# A minibinder interface on an SRPBCC domain

The target was an SRPBCC domain-containing protein from *Sphingomonas koreensis*.

Target sequence: MIAAENEIAIPARPEAVWEVLLDFERYPSWHPFIELVGDPSLGAKIEYRYTGKMLGMGRLRKMHSFARITALAAPIEFAWRMSMGSFLFRIDESYRLERHPTGTRLAHRVEYRGVVARLWRAGITSRAHVMICETDTALRARFVKRPPPRKRGRR

Starting minibinder: MKETKEEQKKKMANFAKFIIPFMVEDIPELPKEAEEDPGKKDKAIKEMERLAAAIELFLKEIKEIAKQ

Predicted starting complex, target first:
Amino acid sequence: MIAAENEIAIPARPEAVWEVLLDFERYPSWHPFIELVGDPSLGAKIEYRYTGKMLGMGRLRKMHSFARITALAAPIEFAWRMSMGSFLFRIDESYRLERHPTGTRLAHRVEYRGVVARLWRAGITSRAHVMICETDTALRARFVKRPPPRKRGRR
Amino acid sequence: MKETKEEQKKKMANFAKFIIPFMVEDIPELPKEAEEDPGKKDKAIKEMERLAAAIELFLKEIKEIAKQ
């Protein structure tokens, strides 16, 4: 099993962060890597779509699969599992939200399992932490007053 | 709901098509000249062996689904 973790502070109440995490229709506007499609309910089968470029390919390589929601305890924990075959490749991804006087402490964890994940361990290890950090930064950016700069023409 | 066998076959083939290029991209270039770094050469060979094993697993799985 290969795992990556990140924790960040978000200047919003857990309920507000929760609403963004469960609003799958808006993922294309903020999530740098994936889209989710379907009903956000416990045990639901949802579409999982990889659309990001951080894996170093440069060209559009899209992957479409299904995931199952494995935890949905509002506003505390949201998790899903995507798997290919019975034992080839599995991703377990989870968010935990903890209330804090200044907002929310978000704990984000991703786990990779399966024979292909083990064979590709170096590639996963080199990418996984960067990907969840970029995701969490993009999530936090939803709660700042100013949008991030789209390009750097600053002189 | 359970996926159909045709959906499984298509998703497995598309997943292999997605993963294999990343595994290829991750193999360090093998130097043509004398071994400057023998540990790096050994690592590249191991990554190539892992890629070959992954390809065999994908092929086996796709063939099994196609038989169903």
């Amino acid at each position: 099993m290969i795992a990556a973790e990140n924790e960040i502070a978000i200047p919003a109440r857990p309920e507000a962060v929760w609403e963004v995490l469960l609003d799958f229709e808006r993922y294309p506007s903020w999530h740098p890597f994936i889209e989710l499609v379907g009903d956000p309910s416990l045990g639901a089968k949802i579409e999982y779509r990889y659309t990001g470029k951080m894996l170093g390919m440069g060209r559009l390589r899209k992957m479409h699969s299904f995931a199952r929601i494995t935890a949905l305890a509002a506003p505390i924990e949201f998790a899903w599992r995507m798997s290919m075959g019975s034992f080839l490749f599995r991703i377990d991804e989870s968010y935990r939200l903890e209330r804090h006087p200044t907002g929310t402490r978000l704990a984000h964890r991703v786990e990779y399992r399966g024979v292909v994940a083990r064979l590709w361990r170096a590639g996963i290890t080199s990418r996984a932490h960067v990907m969840i950090c970029e995701t969490d930064t993009a999530l936090r950016a939803r709660f700042v007053k100013r949008p991030p700069p789209r390009k750097r023409g600053r002189r | 709901m359970k996926e159909t066998k045709e959906e499984q076959k298509k998703k497995m083939a598309n997943f292999a098509k997605f993963i294999i290029p990343f595994m290829v991209e991750d193999i360090p270039e093998l130097p043509k000249e004398a071994e400057e770094d023998p540990g790096k050469k050994d690592k590249a060979i191991k990554e190539m062996e892992r890629l070959a094993a992954a390809i065999e697993l994908f092929l086996k799985e796709i063939k099994e689904i196609a038989k169903q």

All structures and changes in binding described here were predicted by computation, and none was checked by experiment.

## The binder's helices and the target's strands

Once Lys11→Arg, Glu25→Gln, Ala54→Pro and Glu61→Gln were in the starting binder, the first reference, predicted affinity was lower. The variant could not be placed reliably on the target. Lys11 had lain against the target's Ser65 and Phe66, and Glu61 against its Leu88, while Ala54 only grazed its Leu119 and Glu25 had no steady partner. Proline lacks the backbone NH that a helix needs, so a disturbed helix 2 was one plausible cause.

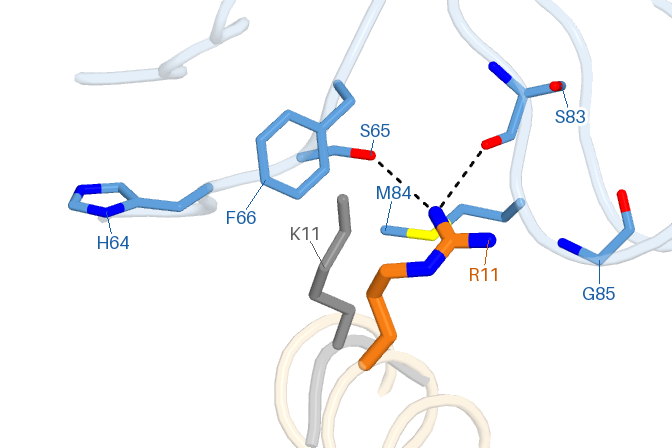
Lys11→Arg near the target's Ser65, Phe66 and Met84, with the old side chain gray, the new one orange and target residues blue. Dashes in these pictures mark polar contacts in a single prediction; the text follows the consensus of the predictions, so the two can differ.

Grafting Glu3→Phe, Met12→Leu, Phe15→Asp and Phe58→Leu onto the reference loosened its modelled grip. No dependable pose emerged. Glu3 had touched the target's Phe66, Met12 its Met84 and Leu88, and Phe58 its Val116. Phe15 had sat among the target's Met63, Met84 and Phe89, where a carboxylate would give up water and find no compensating charge. That made aspartate the leading suspect, though it was not tested alone.

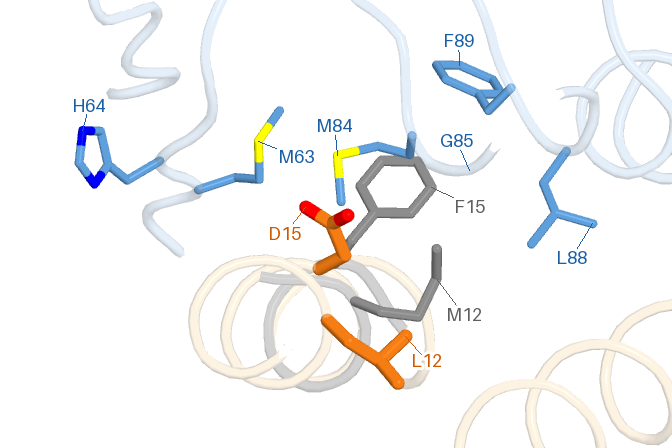
Phe15→Asp and Met12→Leu, laid onto the earlier pose, with the target's Met63, Met84, Leu88 and Phe89.

For Met12→Ser with Phe22→Ile, the computed binding verdict was unfavorable. The binder's position became uncertain. Serine was too short to be likely to replace methionine against the target's Met84 and Leu88. Isoleucine, which branches close to the backbone, may have fitted poorly where Phe22 had met the target's Met57 and Trp120.

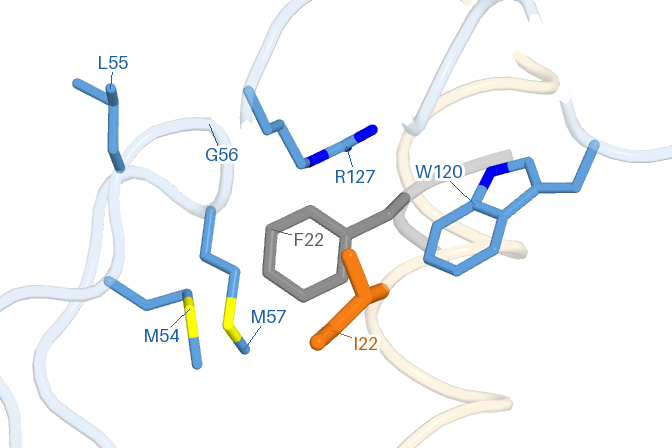
Phe22→Ile beside the target's Met57 and Trp120.

Lys11→Arg, Phe15→Pro, Pro21→Gly and Phe58→Leu together were flagged for a large predicted loss of affinity. No trustworthy complex was obtained. Proline at 15 removed the ring from the target's Met63, Met84 and Phe89 and probably strained helix 1 as well. The other mutations altered contacts with the target's Phe66, Arg61 and Val116, respectively, and their shares could not be separated.

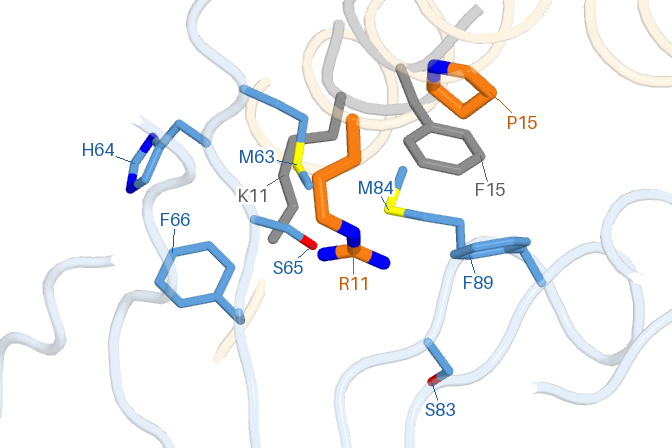
Lys11→Arg and Phe15→Pro, overlaid on the earlier pose, near the target's Met63, Phe66, Met84 and Phe89.

Once Lys11→Arg and Glu25→Asp were in the sequence, predicted affinity was higher, and this variant became the reference. Where lysine had simply rested on the target's Ser65 and Phe66, arginine hydrogen-bonded to Ser65 and packed against Phe66 and Met84. Its flat guanidinium group can both donate hydrogen bonds and lie against nonpolar surfaces. Neither acid at binder position 25 made a steady contact, so arginine was the likelier contributor. Its presence in two earlier losing variants showed how companions can mask a mutation.

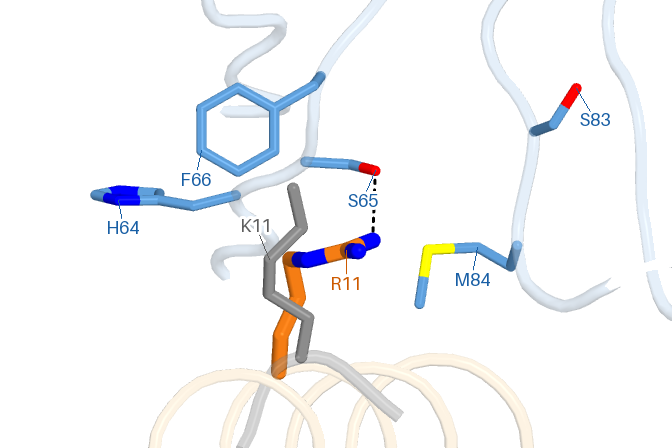
Lys11→Arg with the target's Ser65, Phe66 and Met84.

## The surface around the target's Val115 and Trp120

Adding Ile19→Leu and Leu57→Glu to the reference greatly loosened its predicted grip. The model settled on no clear arrangement. Ile19 had packed against the target's Trp120, and Leu57 against its Val115. Leucine at 19 kept the hydrocarbon character in a different shape, whereas glutamate at 57 brought a charge to a nonpolar contact, probably the harsher change.

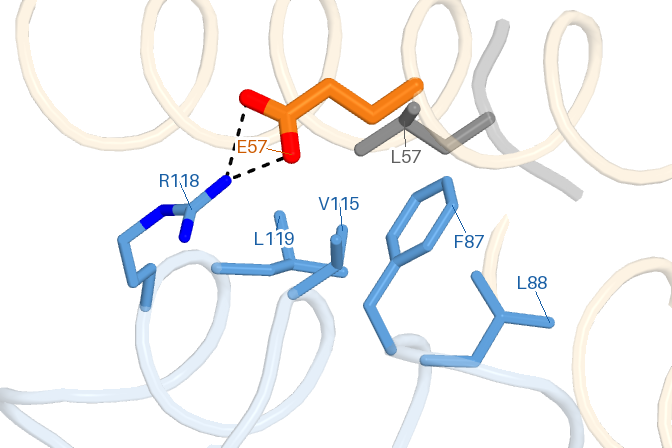
Leu57→Glu near the target's Leu88, Val115 and Leu119.

With Glu3→Lys, Phe22→Tyr, Leu57→Val and Phe58→Leu, the computed verdict on binding was strongly unfavorable. The docking was unreliable. Two neighbors in helix 2 shrank at once, which may have thinned the packing against the target's Val115 and Val116. The variant also added a hydroxyl to the ring that had touched the target's Met57 and Trp120, and reversed a charge beside its Phe66.

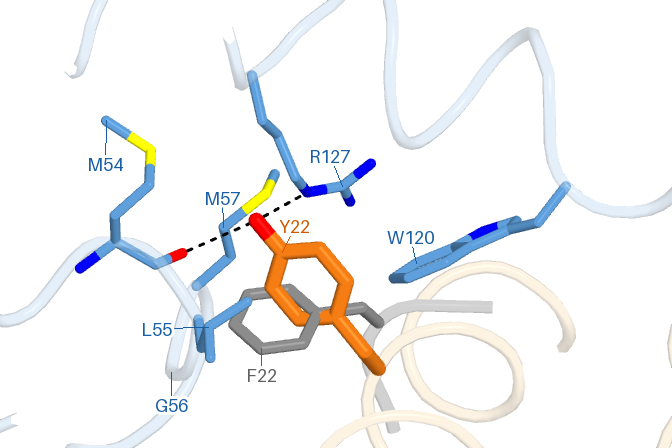
Phe22→Tyr with the target's Leu55, Met57, Trp120 and Arg127.

The pair Phe22→Leu and Met23→Leu drew a flag for a steep drop in predicted affinity. No well-defined binding mode remained. Both original residues had touched the target's Trp120, with Phe22 also reaching its Met57 and Met23 its Leu119. Both replacements were hydrophobic, so shape was the more probable problem: leucine is neither flat like phenylalanine nor slender and flexible like methionine.

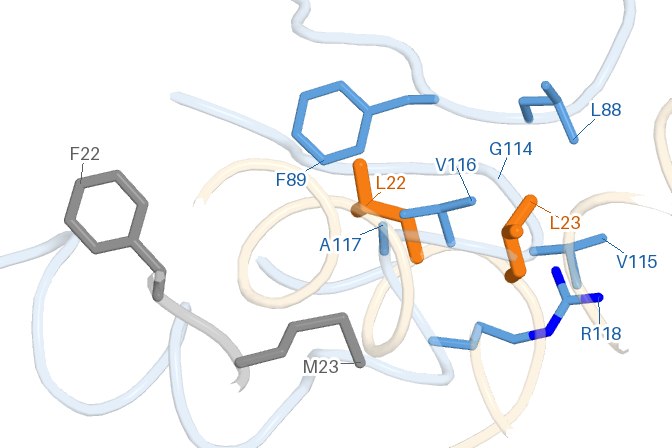
Phe22→Leu and Met23→Leu, superimposed on the earlier pose, with the target's Leu88, Phe89, Val115 and Val116.

## Polar and aromatic contacts along both helices

Once the binder carried Arg11→Tyr and Glu47→Met, predicted affinity was much lower. Tyrosine packed on the target's His64 and Phe66 but lacked arginine's hydrogen bond to Ser65 and its contact with Met84. The binder's Met1 also lost a backbone hydrogen bond to the target's Lys45. At binder position 47, a faint contact with the target's Ala122 disappeared. The changes suggested that ring packing was a poor substitute for arginine's mixed polar and nonpolar contacts.

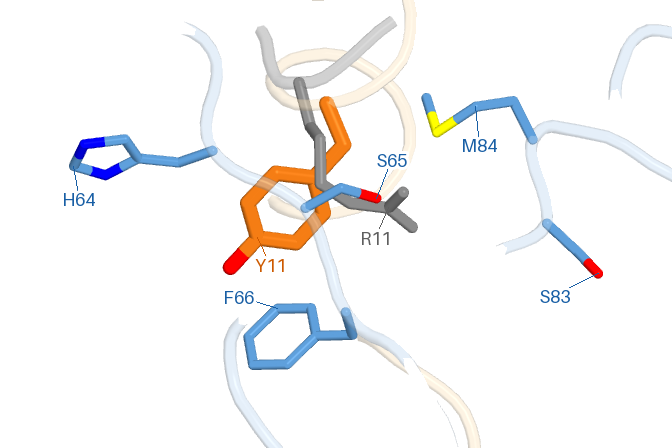
Arg11→Tyr beside the target's His64, Ser65 and Phe66.

Grafting Met23→Leu and Phe58→Met onto the reference sharply weakened its modelled hold. The binder's placement was again in doubt. Met23 had fitted against the target's Leu119 and Trp120, and Phe58 against its Val116. Leucine at 23 had now appeared in two large losses, hinting that an unbranched chain mattered there, although losing the ring at 58 could also have explained this one.

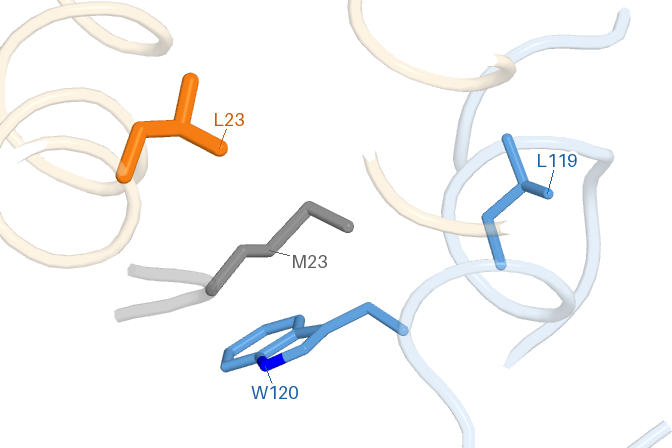
Met23→Leu, laid onto the earlier pose, next to the target's Leu119 and Trp120.

For Phe18→Tyr, Asp26→Asn, Leu57→Lys and Glu61→Asp, the predicted binding verdict was heavily unfavorable. The complex could not be modelled with confidence. Asp26 had hydrogen-bonded to the target's Trp120 and formed a salt bridge with its Arg127, which neutral asparagine could not reproduce. Lysine put a charge where Leu57 had met the target's Val115. Tyrosine added polarity near the target's Tyr50, Arg61 and Met63, and aspartate shortened the reach toward its Gly85 and Leu88. Any of these could have contributed.

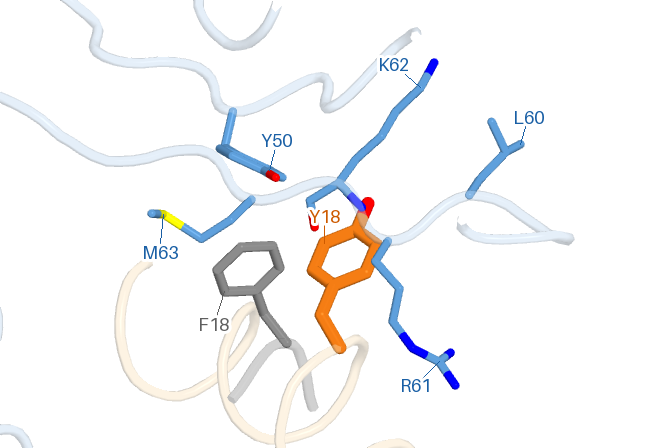
Phe18→Tyr, overlaid on the earlier pose, with the target's Tyr50, Arg61 and Met63.

Lys17→Arg, Phe18→Leu, Glu47→Leu and Glu61→His were flagged for a major loss of computed affinity. No convincing pose was found. The binder's Lys17 and Glu47 had only brushed the target, and its Glu61 had rested on the target's Gly85 and Leu88. Phe18 had spanned the target's Tyr50, Arg61 and Met63, so the loss of its broad face was a reasonable, unproven explanation.

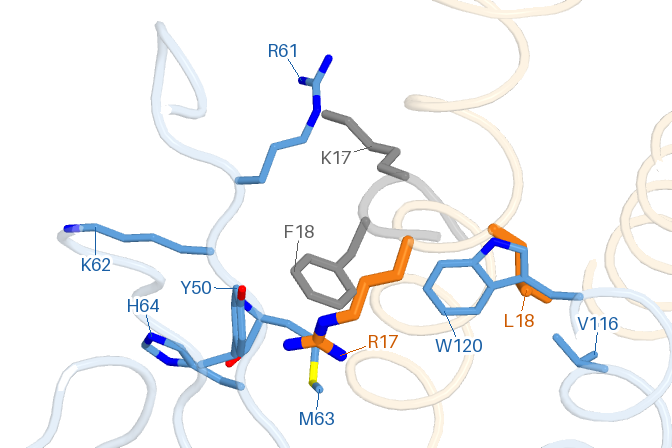
Phe18→Leu and Lys17→Arg, placed on the earlier pose, near the target's Tyr50, Arg61 and Met63.

Once Glu3→Thr, Phe15→Leu, Arg50→Glu and Glu61→Lys were in place, expected affinity fell steeply. The binder had no secure position. Leucine offered less surface than Phe15 to the target's Met63, Met84 and Phe89, and every replacement at 15 had now accompanied a loss. However, the charge reversals beside the target's Leu119 and Leu88, and the shorter residue beside its Phe66, prevented a clean assignment.

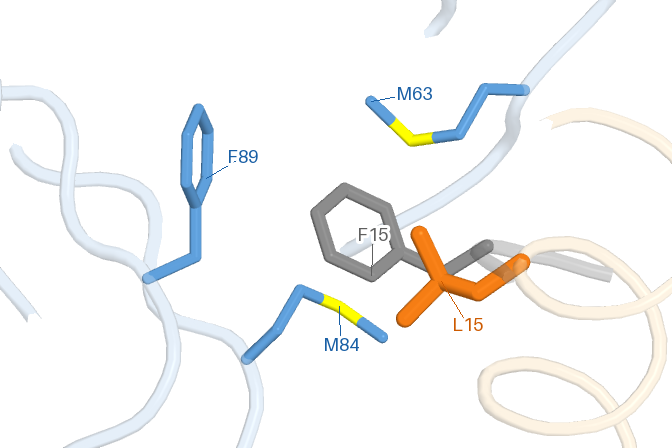
Phe15→Leu, superimposed on the earlier pose, among the target's Met63, Met84 and Phe89.

## The two ends of helix 1

Grafting Met12→Asn, Pro21→Gly, Phe22→Leu and Arg50→Lys onto the reference improved its predicted grip, and all four were carried forward. Locally, the contacts thinned. Asn12 only skimmed the target's Phe66 and Met84, where methionine had packed on Met84 and Leu88, and Gly21 scarcely reached its Arg61. Leu22 kept the target's Trp120 but not Met57, while Lys50 retained its Leu119.

Elsewhere, the binder's Gln8 gained packing on the target's Phe66. Arg11 gave up its Ser65 hydrogen bond and Met84 contact but gained packing and a salt bridge with the target's Glu47, and Met1 lost its bond to the target's Lys45. Removing proline may have let helix 1 settle differently, though no mutation was isolated. Leucine at 22 was evidently acceptable here, which shifted suspicion for the earlier double-leucine loss toward position 23.

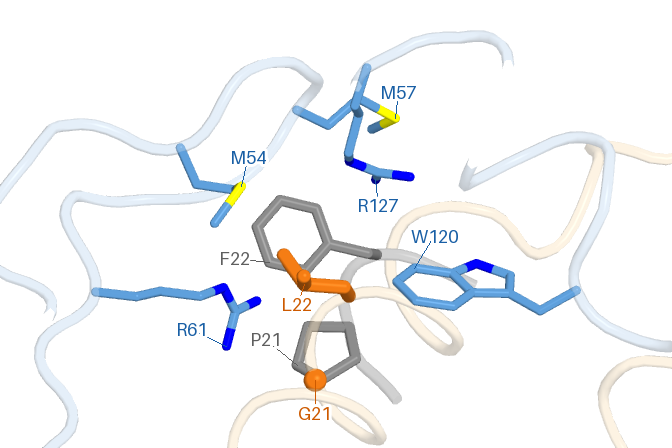
Phe22→Leu and Pro21→Gly with the target's Met57, Arg61 and Trp120.

For Glu3→Phe with Asn14→Ser, the computed binding verdict was favorable, and the variant became the new reference. Glu3 had touched the target's Phe66 but lay close to the like charge of its Glu47. Phenylalanine removed that apparent repulsion and packed on the target's Lys45, Glu47 and Phe66. Ser14 hydrogen-bonded to the backbone of the target's His64, which asparagine had hardly touched. Arg11 lost its packing on that same glutamate but kept the salt bridge. Either mutation, or both, could have supplied the gain.

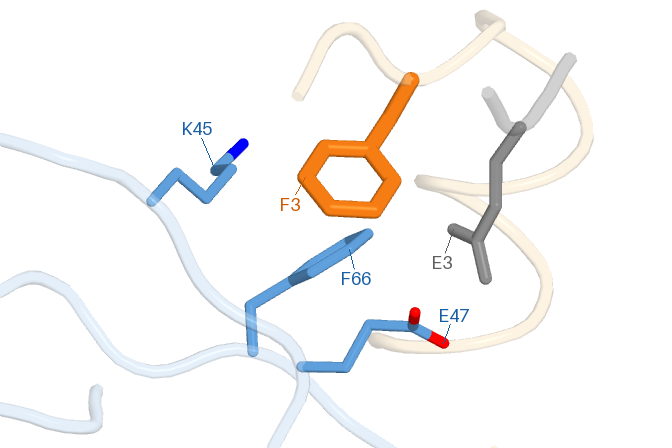
Glu3→Phe, with the old binder laid onto the new pose, beside the target's Lys45, Glu47 and Phe66.

Arg11→Met, Gly21→Glu, Leu22→Val and Leu51→Met were flagged for a predicted loss of affinity. Met11 preserved packing along the target's His64, Ser65 and Phe66, but lost the hydrogen bonds to His64 and Ser65 and the salt bridge to the target's Glu47. Val22 kept the target's Leu55 and Trp120 but, unlike leucine, missed its Arg61 and Arg127. Met51 still touched the target's Trp120, while Phe15 lost its contact with the target's Ile91. Glu21 gained a salt bridge to the target's Arg61, and Phe18 reached its Lys62, but these apparently did not offset the losses.

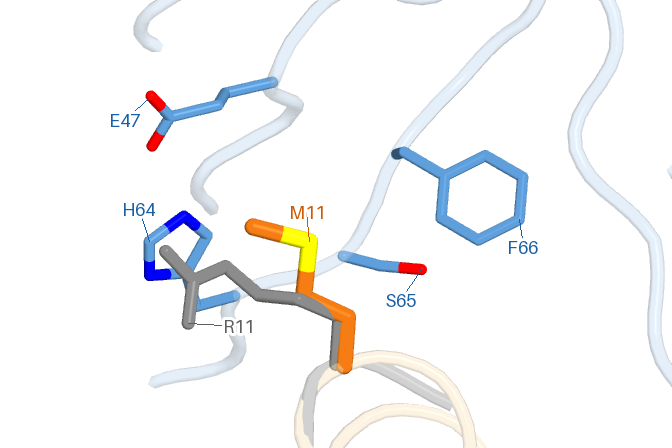
Arg11→Met with the target's Glu47, His64, Ser65 and Phe66.

Once Glu7→Gln and Leu22→Phe were in the sequence, predicted affinity was far lower. The restored ring kept the target's Arg61, Trp120 and Arg127, exchanging Leu55 for Met54. Gln7 packed more fully than glutamate on the target's Phe66, and Asn12 gained its Met84. Meanwhile, Phe3 lost the target's Glu47, Arg11 its hydrogen bond to the target's His64, and Phe15 the target's Ser65. The bulkier ring may have shifted helix 1, but these contacts did not fully explain so large a drop.

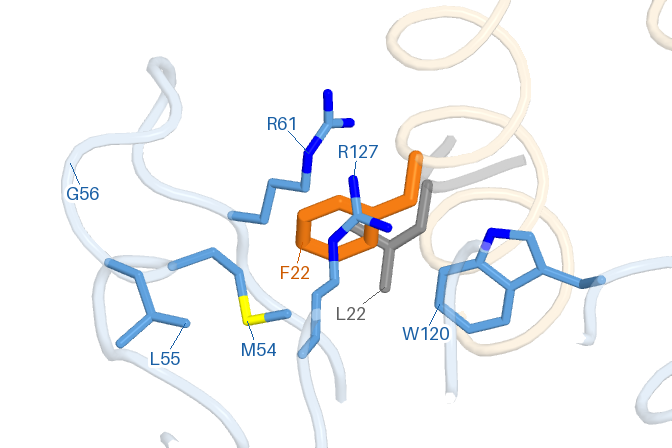
Leu22→Phe among the target's Met54, Leu55, Arg61, Trp120 and Arg127.

## The binder's N-terminal loop and helix 2

Introducing Met1→Val and Lys50→Asn greatly loosened the modelled grip. The pose became indeterminate. Met1 had only glanced off the target's Gly38, Lys45 and Glu47. At binder position 50, both arginine and lysine had packed on the target's Leu119, presumably through their long aliphatic stems. Asparagine is shorter and less comfortable in a helix, although such modest contacts left the size of the loss unexplained.

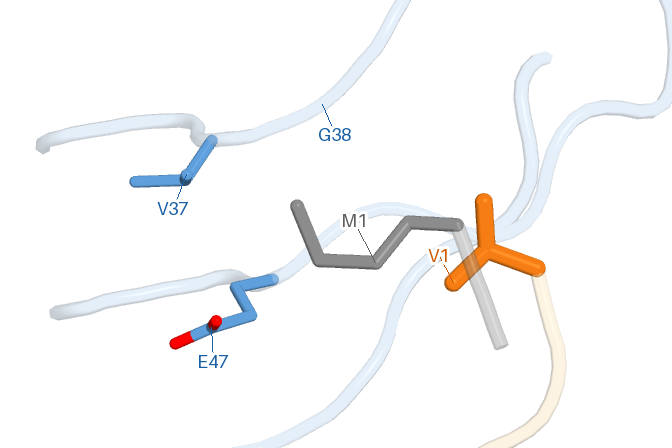
Met1→Val near the target's Val37, Gly38 and Glu47.

With Phe3→Leu, Glu7→Leu, Gln8→Trp and Phe58→Trp, the predicted binding verdict was strongly unfavorable. No reliable complex resulted. The first three mutations reshaped the group around the target's Phe66, removing the ring that also covered its Lys45 and Glu47. Phe58 had been nestled among the target's Met84, Leu88, Phe89 and Val116, where tryptophan may have been too large.

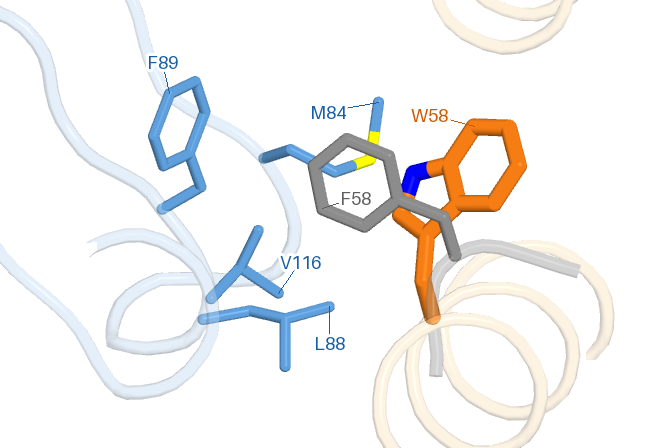
Phe58→Trp, laid onto the earlier pose, among the target's Met84, Leu88, Phe89 and Val116.

## The interface as a whole

The best design was the reference established by Glu3→Phe and Asn14→Ser. It also carried Lys11→Arg, Met12→Asn, Pro21→Gly, Phe22→Leu, Glu25→Asp and Arg50→Lys. Its interface was modelled with confidence, and its predicted binding was far better than that of the starting design.

Final sequence: MKFTKEEQKKRNASFAKFIIGLMVDDIPELPKEAEEDPGKKDKAIKEMEKLAAAIELFLKEIKEIAKQ

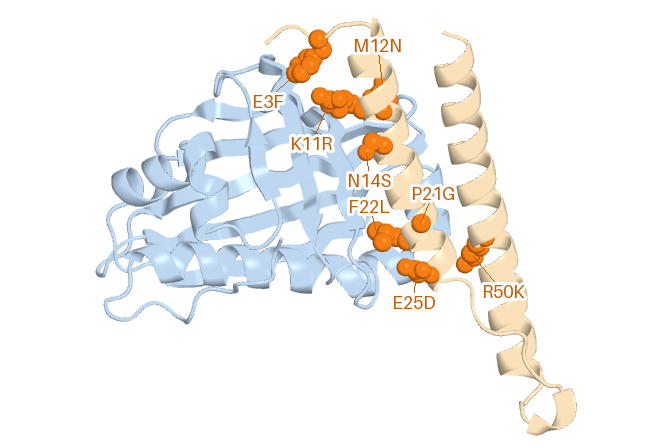
The final complex, with the target pale blue, the binder pale orange and side chains that differ from the start shown as orange spheres.

The predictions favored a hydrophobic center built on the binder's phenylalanines: Phe15 against the target's Met63, Met84 and Phe89, Phe18 against its Tyr50, Leu55 and Arg61, and Phe58 against its Leu88, Phe89 and Val116. The binder's Ile19, Leu22, Met23 and Leu51 surrounded the target's Trp120, with leucine apparently the best fit tried at 22. Along helix 2, nonpolar Leu57 covered the target's Val115, and a long side chain at 50 reached its Leu119.

At the edges, the predictions favored matched polar groups. Arginine at binder position 11 engaged the target's Glu47, His64 and Ser65, supported by a small hydrogen-bonding residue at 14 and an aromatic ring at 3. Acidic residues suited the target's arginines: the binder's Asp26 paired with Arg127, and Asp25, initially without a partner, ended up paired with Arg59 and Arg61.

The models argued against new prolines in the helices, charges at binder positions 15 and 57, an acid beside the target's Glu47, and even conservative replacements of the central phenylalanines or Met23. Because every variant combined mutations, these preferences remained inferences from recurring patterns.